The starting design is a 63-residue minibinder that lays two helices across its target, a limonene-1,2-epoxide hydrolase from Streptosporangiales, and tucks an aromatic tail into a largely hydrophobic pocket. Every structure and outcome here is a computed prediction, not a lab measurement.

Target sequence: MKGEVRAKEQDHDHHRPRAVVIRYVEAVRDGDADVIYDSFAADATWHYPGDLPISKTWHGRDAIVDDFLGGMGPILVPGSMTIELVGTIAEGDRVVAEWTSKADTVFGTVYDNRCIGVFTVRDGKITSVVEYSDTRHVAAALFPGHGAPVLARTVQAP

Starting binder: SKERKERRKEARLRMLLEAYEWYLKYSDDDDDDDQAEELFEKAFENFEEIFAKDDDDDFIYFF

The predicted pose of the binder on its target:
Amino acid sequence: MKGEVRAKEQDHDHHRPRAVVIRYVEAVRDGDADVIYDSFAADATWHYPGDLPISKTWHGRDAIVDDFLGGMGPILVPGSMTIELVGTIAEGDRVVAEWTSKADTVFGTVYDNRCIGVFTVRDGKITSVVEYSDTRHVAAALFPGHGAPVLARTVQAP
Amino acid sequence: SKERKERRKEARLRMLLEAYEWYLKYSDDDDDDDQAEELFEKAFENFEEIFAKDDDDDFIYFF
């Protein structure tokens, strides 16, 4: 029983929950649109925290990838996004991933966040994500006006 | 695909408009409209540039 399965494990390692999530985070880091899209089940969900325009449960792969992940582009300076996977903790089909995300914005602010996602993986696809991050920072960097006015035209001289 | 590309274009415009409405909702100073236009001018310019050159391989995914 156990000896016969061992020879094939490397060919199926990409289906293990931790490996699926690492591949996904690396695909986002590298801008691999095909791997990003392929990583999700068709009916996957992504919950984004807080009370911001993006703070909701996104239902379905198209909504996650195209509306949420891809919808933020106009706010970000092209080529400025950097993502680093800090690590993962896995138990069964659940994977906690920690990453950092940095970008310049068209508002002149800097997005610089540390994030955690609780990923559920089934049949080699992400079926749900619950994200946790510093949503006060998200508001200040990406949605100016939320408690921290932008003063670009009235910057105090030193 | 072409259908997904059109979906992303609509999503980007909707996100810009929601961010603009967000600013107006949480700003009640006398200069709200002028401040909103200055703040979002760069975002709308970025949208115009991306829209004109939109390709699946050239886009930033927020994460």
């Amino acid at each position: 029983m156990k000896g016969e399965v061992r020879a094939k494990e490397q060919d199926h390692d990409h289906h293990r929950p931790r490996a699926v999530v690492i591949r996904y985070v690396e695909a986002v880091r590298d801008g691999d649109a095909d791997v990003i899209y392929d990583s999700f089940a068709a009916d996957a969900t992504w919950h984004y925290p807080g009370d911001l325009p993006i703070s909701k449960t996104w239902h379905g792969r198209d909504a996650i990838v195209d509306d949420f992940l891809g919808g933020m582009g106009p706010i970000l300076v092209p080529g400025s996004m950097t993502i680093e996977l800090v690590g993962t903790i896995a138990e069964g089909d659940r994977v906690v991933a920690e990453w950092t995300s940095k970008a310049d914005t068209v508002f002149g602010t800097v997005y610089d966040n540390r994030c955690i996602g609780v990923f559920t993986v089934r049949d080699g696809k992400i079926t749900s994500v619950v994200e946790y991050s510093d949503t006060r920072h998200v508001a200040a960097a990406l949605f100016p006006g939320h408690g921290a006015p932008v003063l670009a035209r009235t910057v105090q001289a030193p | 695909s072409k259908e997904r590309k059109e979906r992303r274009k609509e999503a980007r415009l909707r996100m810009l408009l929601e961010a603009y409405e967000w600013y107006l909702k949480y700003s009640d100073d006398d200069d709200d409209d002028d401040q909103a236009e200055e703040l979002f001018e760069k975002a709308f310019e970025n949208f115009e540039e991306i829209f004109a050159k939109d390709d699946d391989d050239d886009f930033i995914y927020f994460f």

The binder's first helix pairs R4, R7 and R8 with an acidic patch around target D66 and D67, then rests M15, A19 and W22 on target F143. Its second helix covers target P74, V106 and F107, and its tail ends in Y61, F62 and F63. Each mutant is made from the best design so far, the incumbent, and judged against it.

Does R7H/A43M leave binding unchanged? Binder R7 forms a salt bridge with target D67, while A43 only grazes target P74 and V106. No, predicted binding falls sharply, and the mutant cannot be placed reliably. Losing the salt bridge may be responsible, though this pair cannot separate the changes.

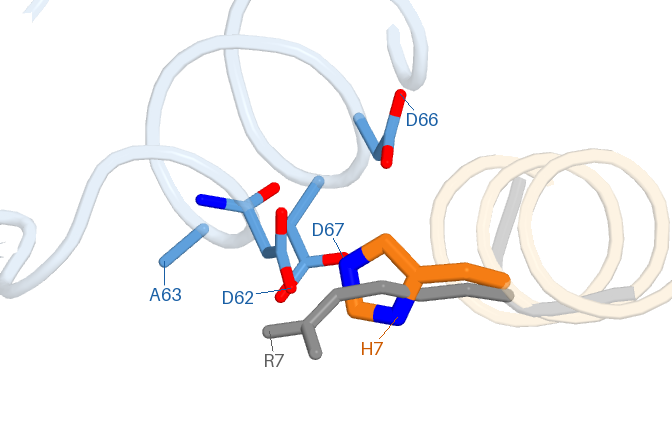
R7H laid onto the earlier design's pose, with the old side chain gray, the new one orange, and target D62, D66 and D67 blue. Only one of the repeated predictions is pictured each time, with dashes for its possible hydrogen bonds; the description keeps to bonds found in a majority of the models.

Would you expect R8K/I60K to help the binder engage? R8 pairs with target D66, and I60 lies against target L76, P78 and M81. No, it should hinder engagement. K8 loses the salt bridge, and K60 keeps only target P78. A charged lysine probably suits that greasy patch poorly.

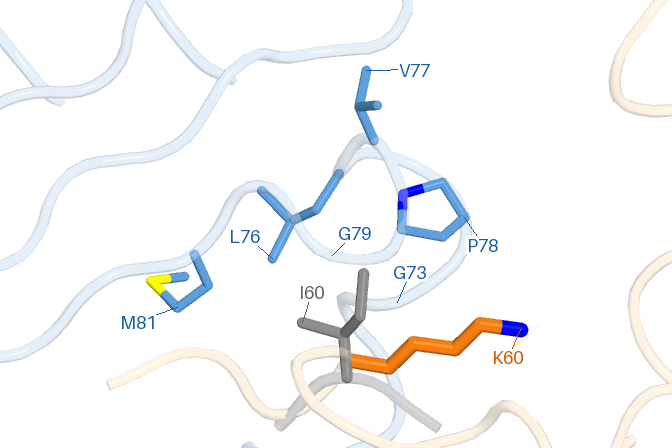
I60K beside target L76, P78 and M81.

R12Q/A43M would impair recognition: true or false? R12 hydrogen-bonds to the backbone of target G70, and A43 sits at the fringe of target P74 and V106. False: recognition is predicted to improve, and this becomes the incumbent. Q12 keeps the hydrogen bond, while M43 reaches target P74, I75 and F107, plausibly filling space alanine left empty. Either change could be helping, but the first mutant's trouble now looks more like R7H.

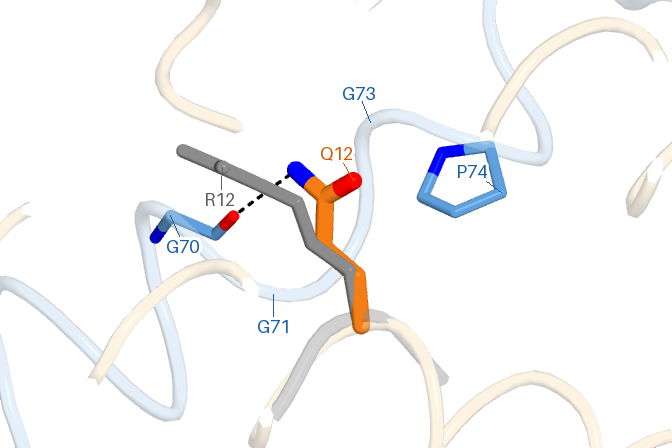
R12Q beside target G70, G71 and P74.

After R4K, how well does the binder bind? R4 leans on target Y37 and pairs with target D66. About as well as before, by prediction, so the incumbent stays. K4 touches only target Y37, but binder R7 picks up a salt bridge to target D66, which may compensate.

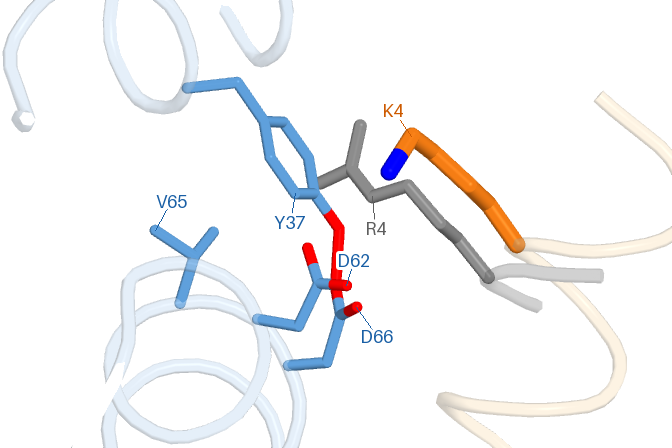
R4K near target Y37 and D66.

Should we worry about Y26F, which takes the hydroxyl off a ring resting on target P149? No, modelled binding holds level, though the change is not kept. F26 settles against target H146, and binder D32 loses its hold there, apparently an even trade.

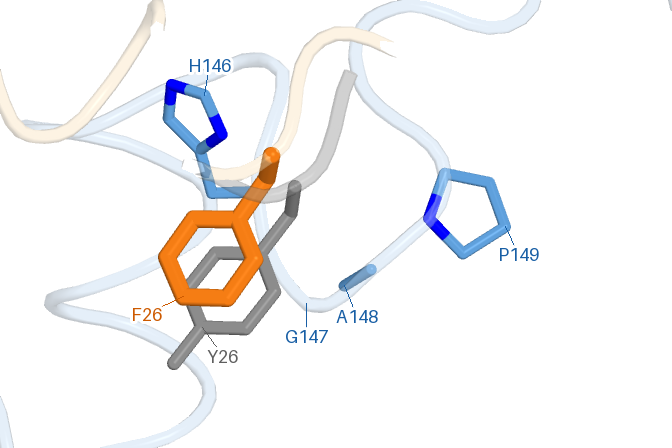
Y26F with target H146 through P149.

Is binding the same after A11V/D28N/F63L? A11 sits against target D67, D28 has no lasting contact, and F63 nestles among target Y24, V25, V28, W46, I83 and W99. No, predicted binding drops steeply, and no dependable pose emerges. Branched valine may crowd the helix contact, or leucine may underfill the pocket.

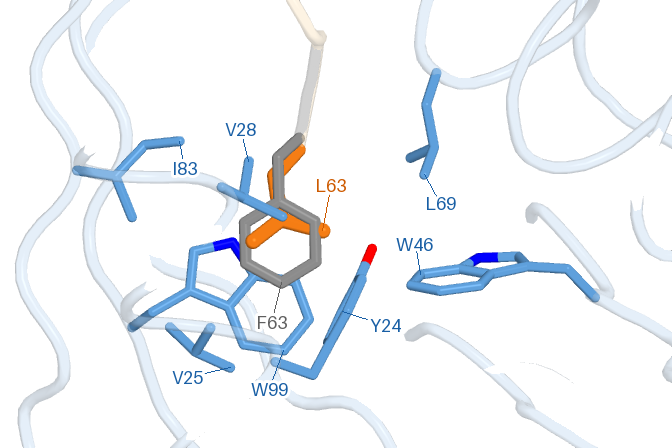
F63L among target Y24, V28, W46 and W99.

Should K42E/F59L/I60L help engagement? K42 touches target V106, F59 target G70, and I60 target L76 and P78. No, it is expected to hinder it. The pose shifts: E42 loses steady contact, L59 only brushes the surface, and L60 moves over to target A33, I36, V65 and L69. Even conservative swaps may reseat this tail, although the charge reversal could also matter.

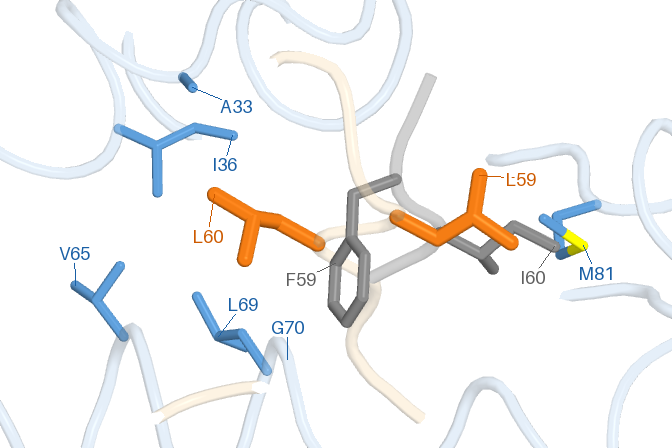
I60L and F59L near target A33, I36, L69 and G70, with the old binder laid onto the new pose.

Is it true that A11L/D32E would impair recognition? A11 meets target D67, and D32 hydrogen-bonds to target H146. True, predicted recognition suffers badly, leaving no trustworthy placement. Both mutants that enlarge A11 have fared this way, suggesting a tight space, though neither changes it alone.

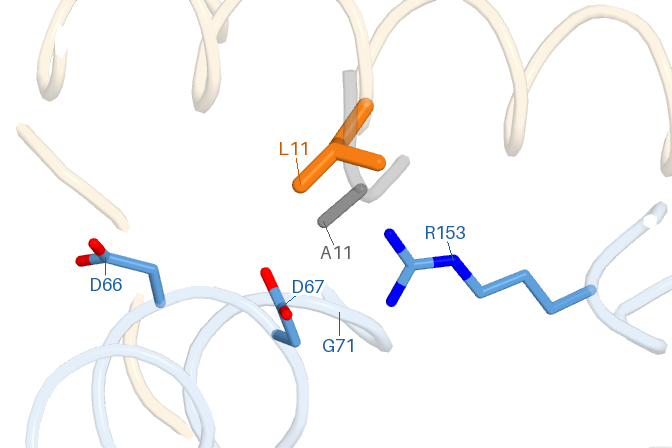
A11L near target D66, D67 and G71.

How well does the binder bind with M15E? M15 lies among target I54, M72 and F143. Far less well, the prediction says, with no convincing bound arrangement. This change stands alone, and the likely cost is burying a carboxylate among hydrophobic side chains that cannot replace the water it sheds.

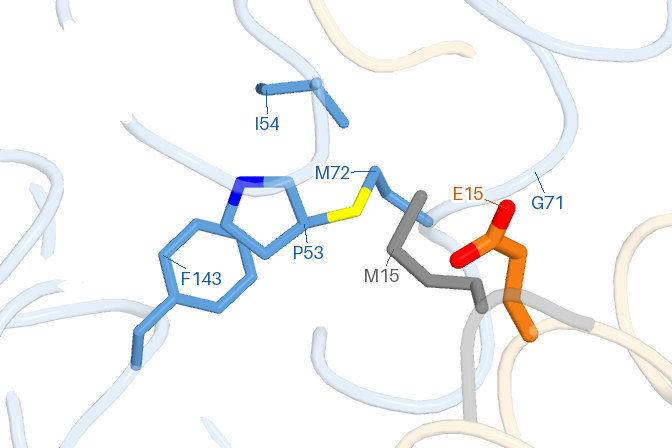
M15E among target I54, M72 and F143.

Is Y26N, which removes the ring lying on target P149, cause for concern? No, it should enhance binding, and it becomes the incumbent. N26 only skims target G145 and H146, and binder D32 lets go of target H146. The contacts do not explain the gain.

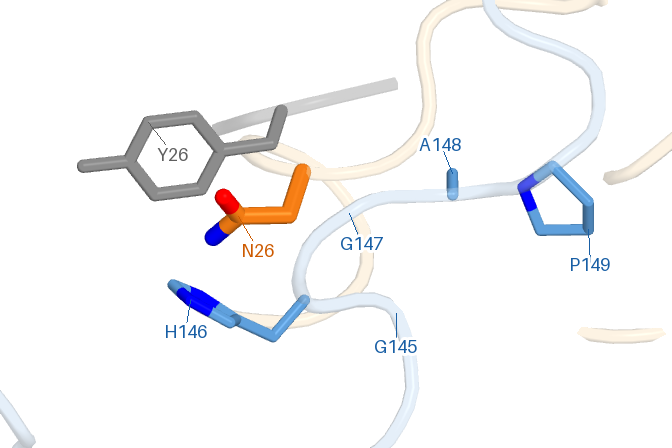
Y26N with target G145 through P149.

Does R7K/R8F leave binding where it is? R7 and R8 form salt bridges with target D67 and D66, respectively. No, computed binding goes down. K7 touches target D66 and F8 touches target D66 and G70, but neither forms a salt bridge, and binder R4 trades target D66 for D34. The acidic patch probably misses its arginine partners.

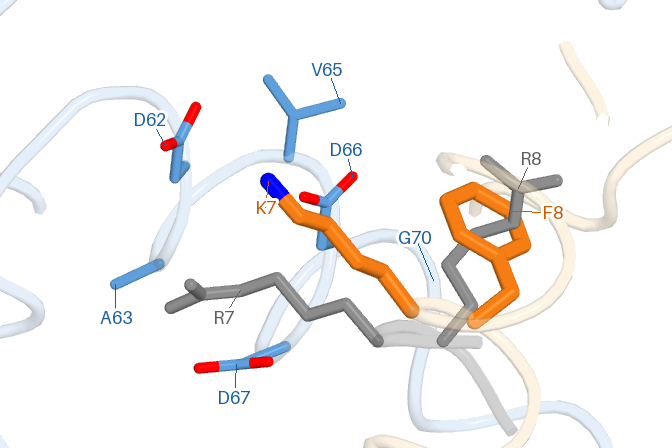
R7K and R8F near target D62, D66, D67 and G70.

Would F59M/F62W help the binder engage? F59 rests on target G70, while F62 fills a hollow lined by target Y48, I54, F68, M72, L76, Y111 and L142. No, predicted engagement is about the same, and the incumbent holds. W62 keeps those neighbors and adds target M81, while M59 has no stable contact. The hollow seems to have room for a larger ring.

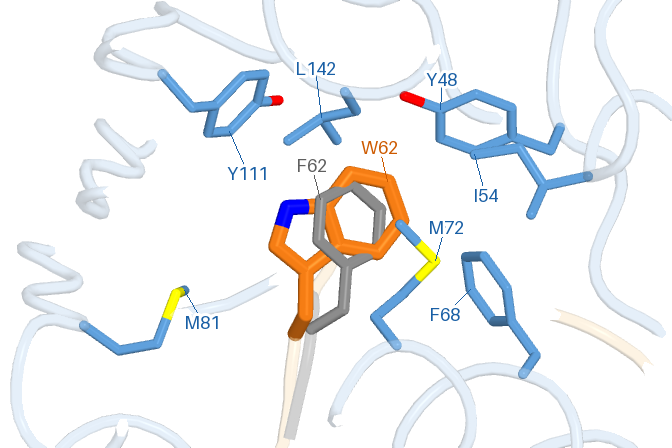
F62W among target Y48, F68, M81 and Y111.

R4Q/M43R would impair recognition: is that so? R4 contacts target Y37 and D66, and M43 covers target P74 and F107. Yes, the predicted loss is large. Q4 hardly reaches its old partners, R43 touches target V106 instead, and binder L39 and K42 lose contacts. A charge in this hydrophobic spot may unseat the second helix, on top of the salt bridge lost at position 4.

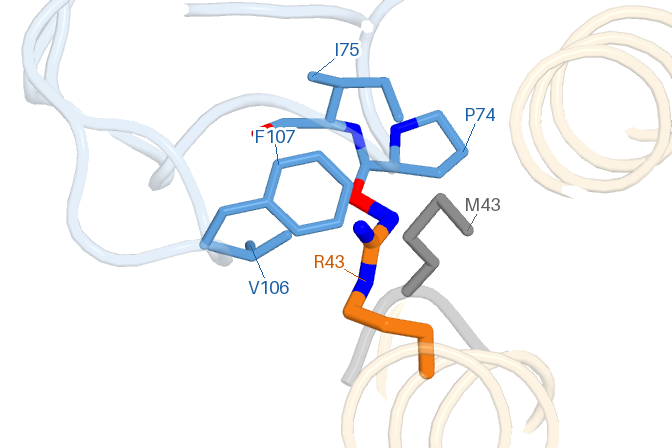
M43R near target P74, V106 and F107.

After I50M/F62Y/F63W, how does binding look? I50 touches target G73, F62 occupies the hollow by target Y48 and F68, and F63 the site by target V28 and W99. It is predicted to be much weaker. M50 keeps its contact, but the terminal rings roughly exchange places, Y62 going to target V28 and W99, and W63 to target Y48 and F68. Perhaps the enlarged pair cannot fit the original arrangement.

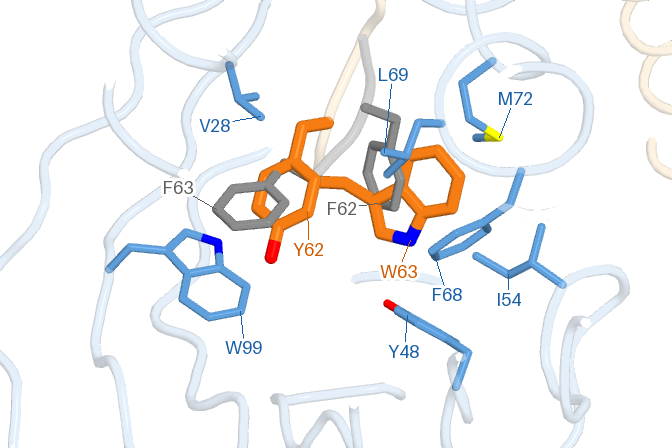
F63W and F62Y among target V28, Y48, F68 and W99.

Should W22T/N26F/F63M worry us? W22 spans target D51, L52, P53, F143 and H146, N26 grazes target G145 and H146, and F63 sits by target Y24 and W99. Yes, binding is predicted to worsen. M63 retains the pocket's packing partners and F26 meets target G145, but T22 touches only target G145 and H146. Losing tryptophan's broad face and its hydrogen bond to the target F143 backbone is a plausible cause.

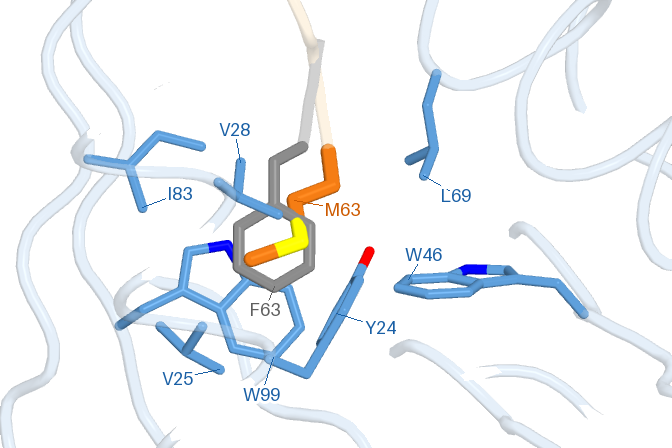
F63M among target Y24, W46, I83 and W99.

Is binding unchanged by R4H, which replaces the arginine against target Y37 and D66? Yes, essentially unchanged in the prediction, so the incumbent remains. H4 keeps both neighbors, with a hydrogen bond to target D66 replacing the salt bridge. Binder R7 gains a salt bridge to target D62, possibly making up the difference.

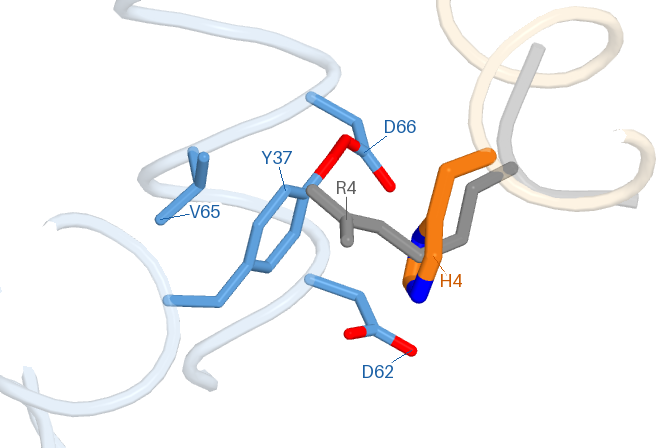
R4H near target Y37, D62 and D66.

Would you expect R4H/Y61W/F63Q to help? R4 pairs with target D66, Y61 lies on target A33, I36 and L69, and F63 is enclosed near target Y24, W46 and W99. Yes, it should help, and it takes over as incumbent. H4 again hydrogen-bonds to target D66, and W61 adds target G31, V65 and G70. Q63 hydrogen-bonds to target Y24, and through its backbone to target W99 and S101. Since R4H alone was neutral, the gain likely comes from the tail, through wider packing, polar pairing or both.

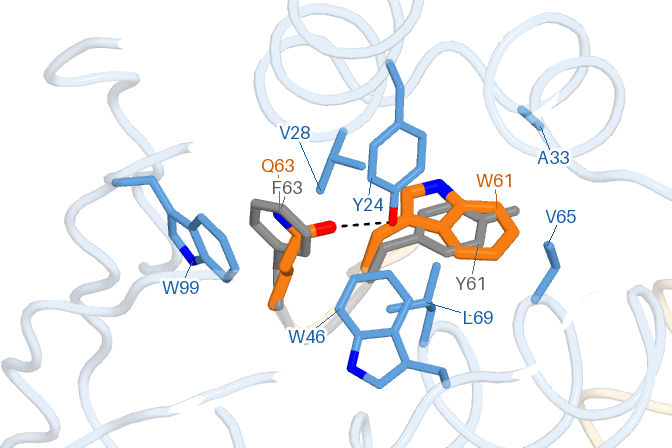
F63Q and Y61W with target Y24, A33, V65 and W99.

True or false: A19V/D29E/E49L would impair recognition? A19 touches target F143, while binder D29 and E49 make no lasting contact. False: modelled recognition stays steady, and the changes are not carried forward. V19 adds target I75, but binder M15 loses target G71 and F143, perhaps cancelling the benefit. E29 and L49 remain uninvolved.

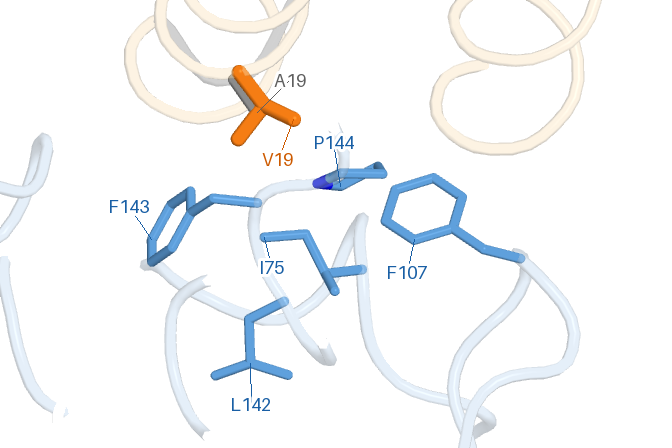
A19V near target I75 and F143.

The best design overall carries R4H/R12Q/Y26N/A43M/Y61W/F63Q. It is predicted to bind far better than the start, and its interface is modelled with confidence.

Final binder: SKEHKERRKEAQLRMLLEAYEWYLKNSDDDDDDDQAEELFEKMFENFEEIFAKDDDDDFIWFQ

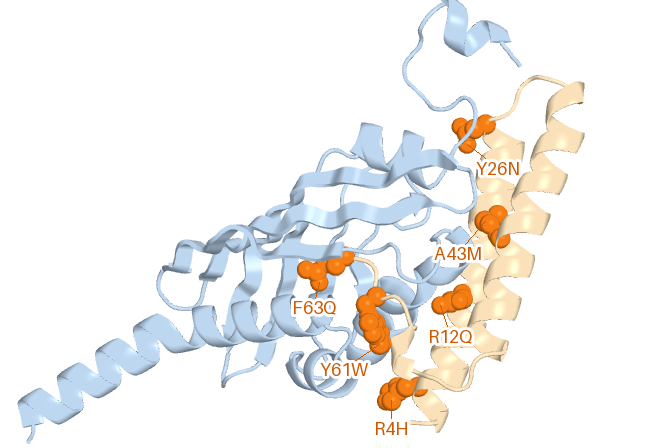
The final complex, with the target pale blue, the binder pale orange, and side chains that differ from the start as orange spheres.

So what does this target want? On the binder's first helix, the predictions favor arginines at 7 and 8 facing target D62, D66 and D67, a small residue at 11, and hydrophobic M15 and W22 around target F143. Position 4 also accepts lysine or histidine, glutamine at 12 preserves the hydrogen bond to target G70, and asparagine does better than an aromatic ring at 26. On the second helix, the favored designs set methionine at 43 against target P74 and F107, with binder N46 hydrogen-bonding to the nearby target backbone.

In the tail, the predictions favor isoleucine at 60, aromatics at 61 and 62, and, alongside W61, a glutamine at 63 that can reach target Y24. They argue most directly against a negative charge at binder position 15. On the evidence of combined changes, they also discourage charge at 43 or 60, bulk at 11, replacing R7, R8 or W22, and enlarging both terminal rings at once.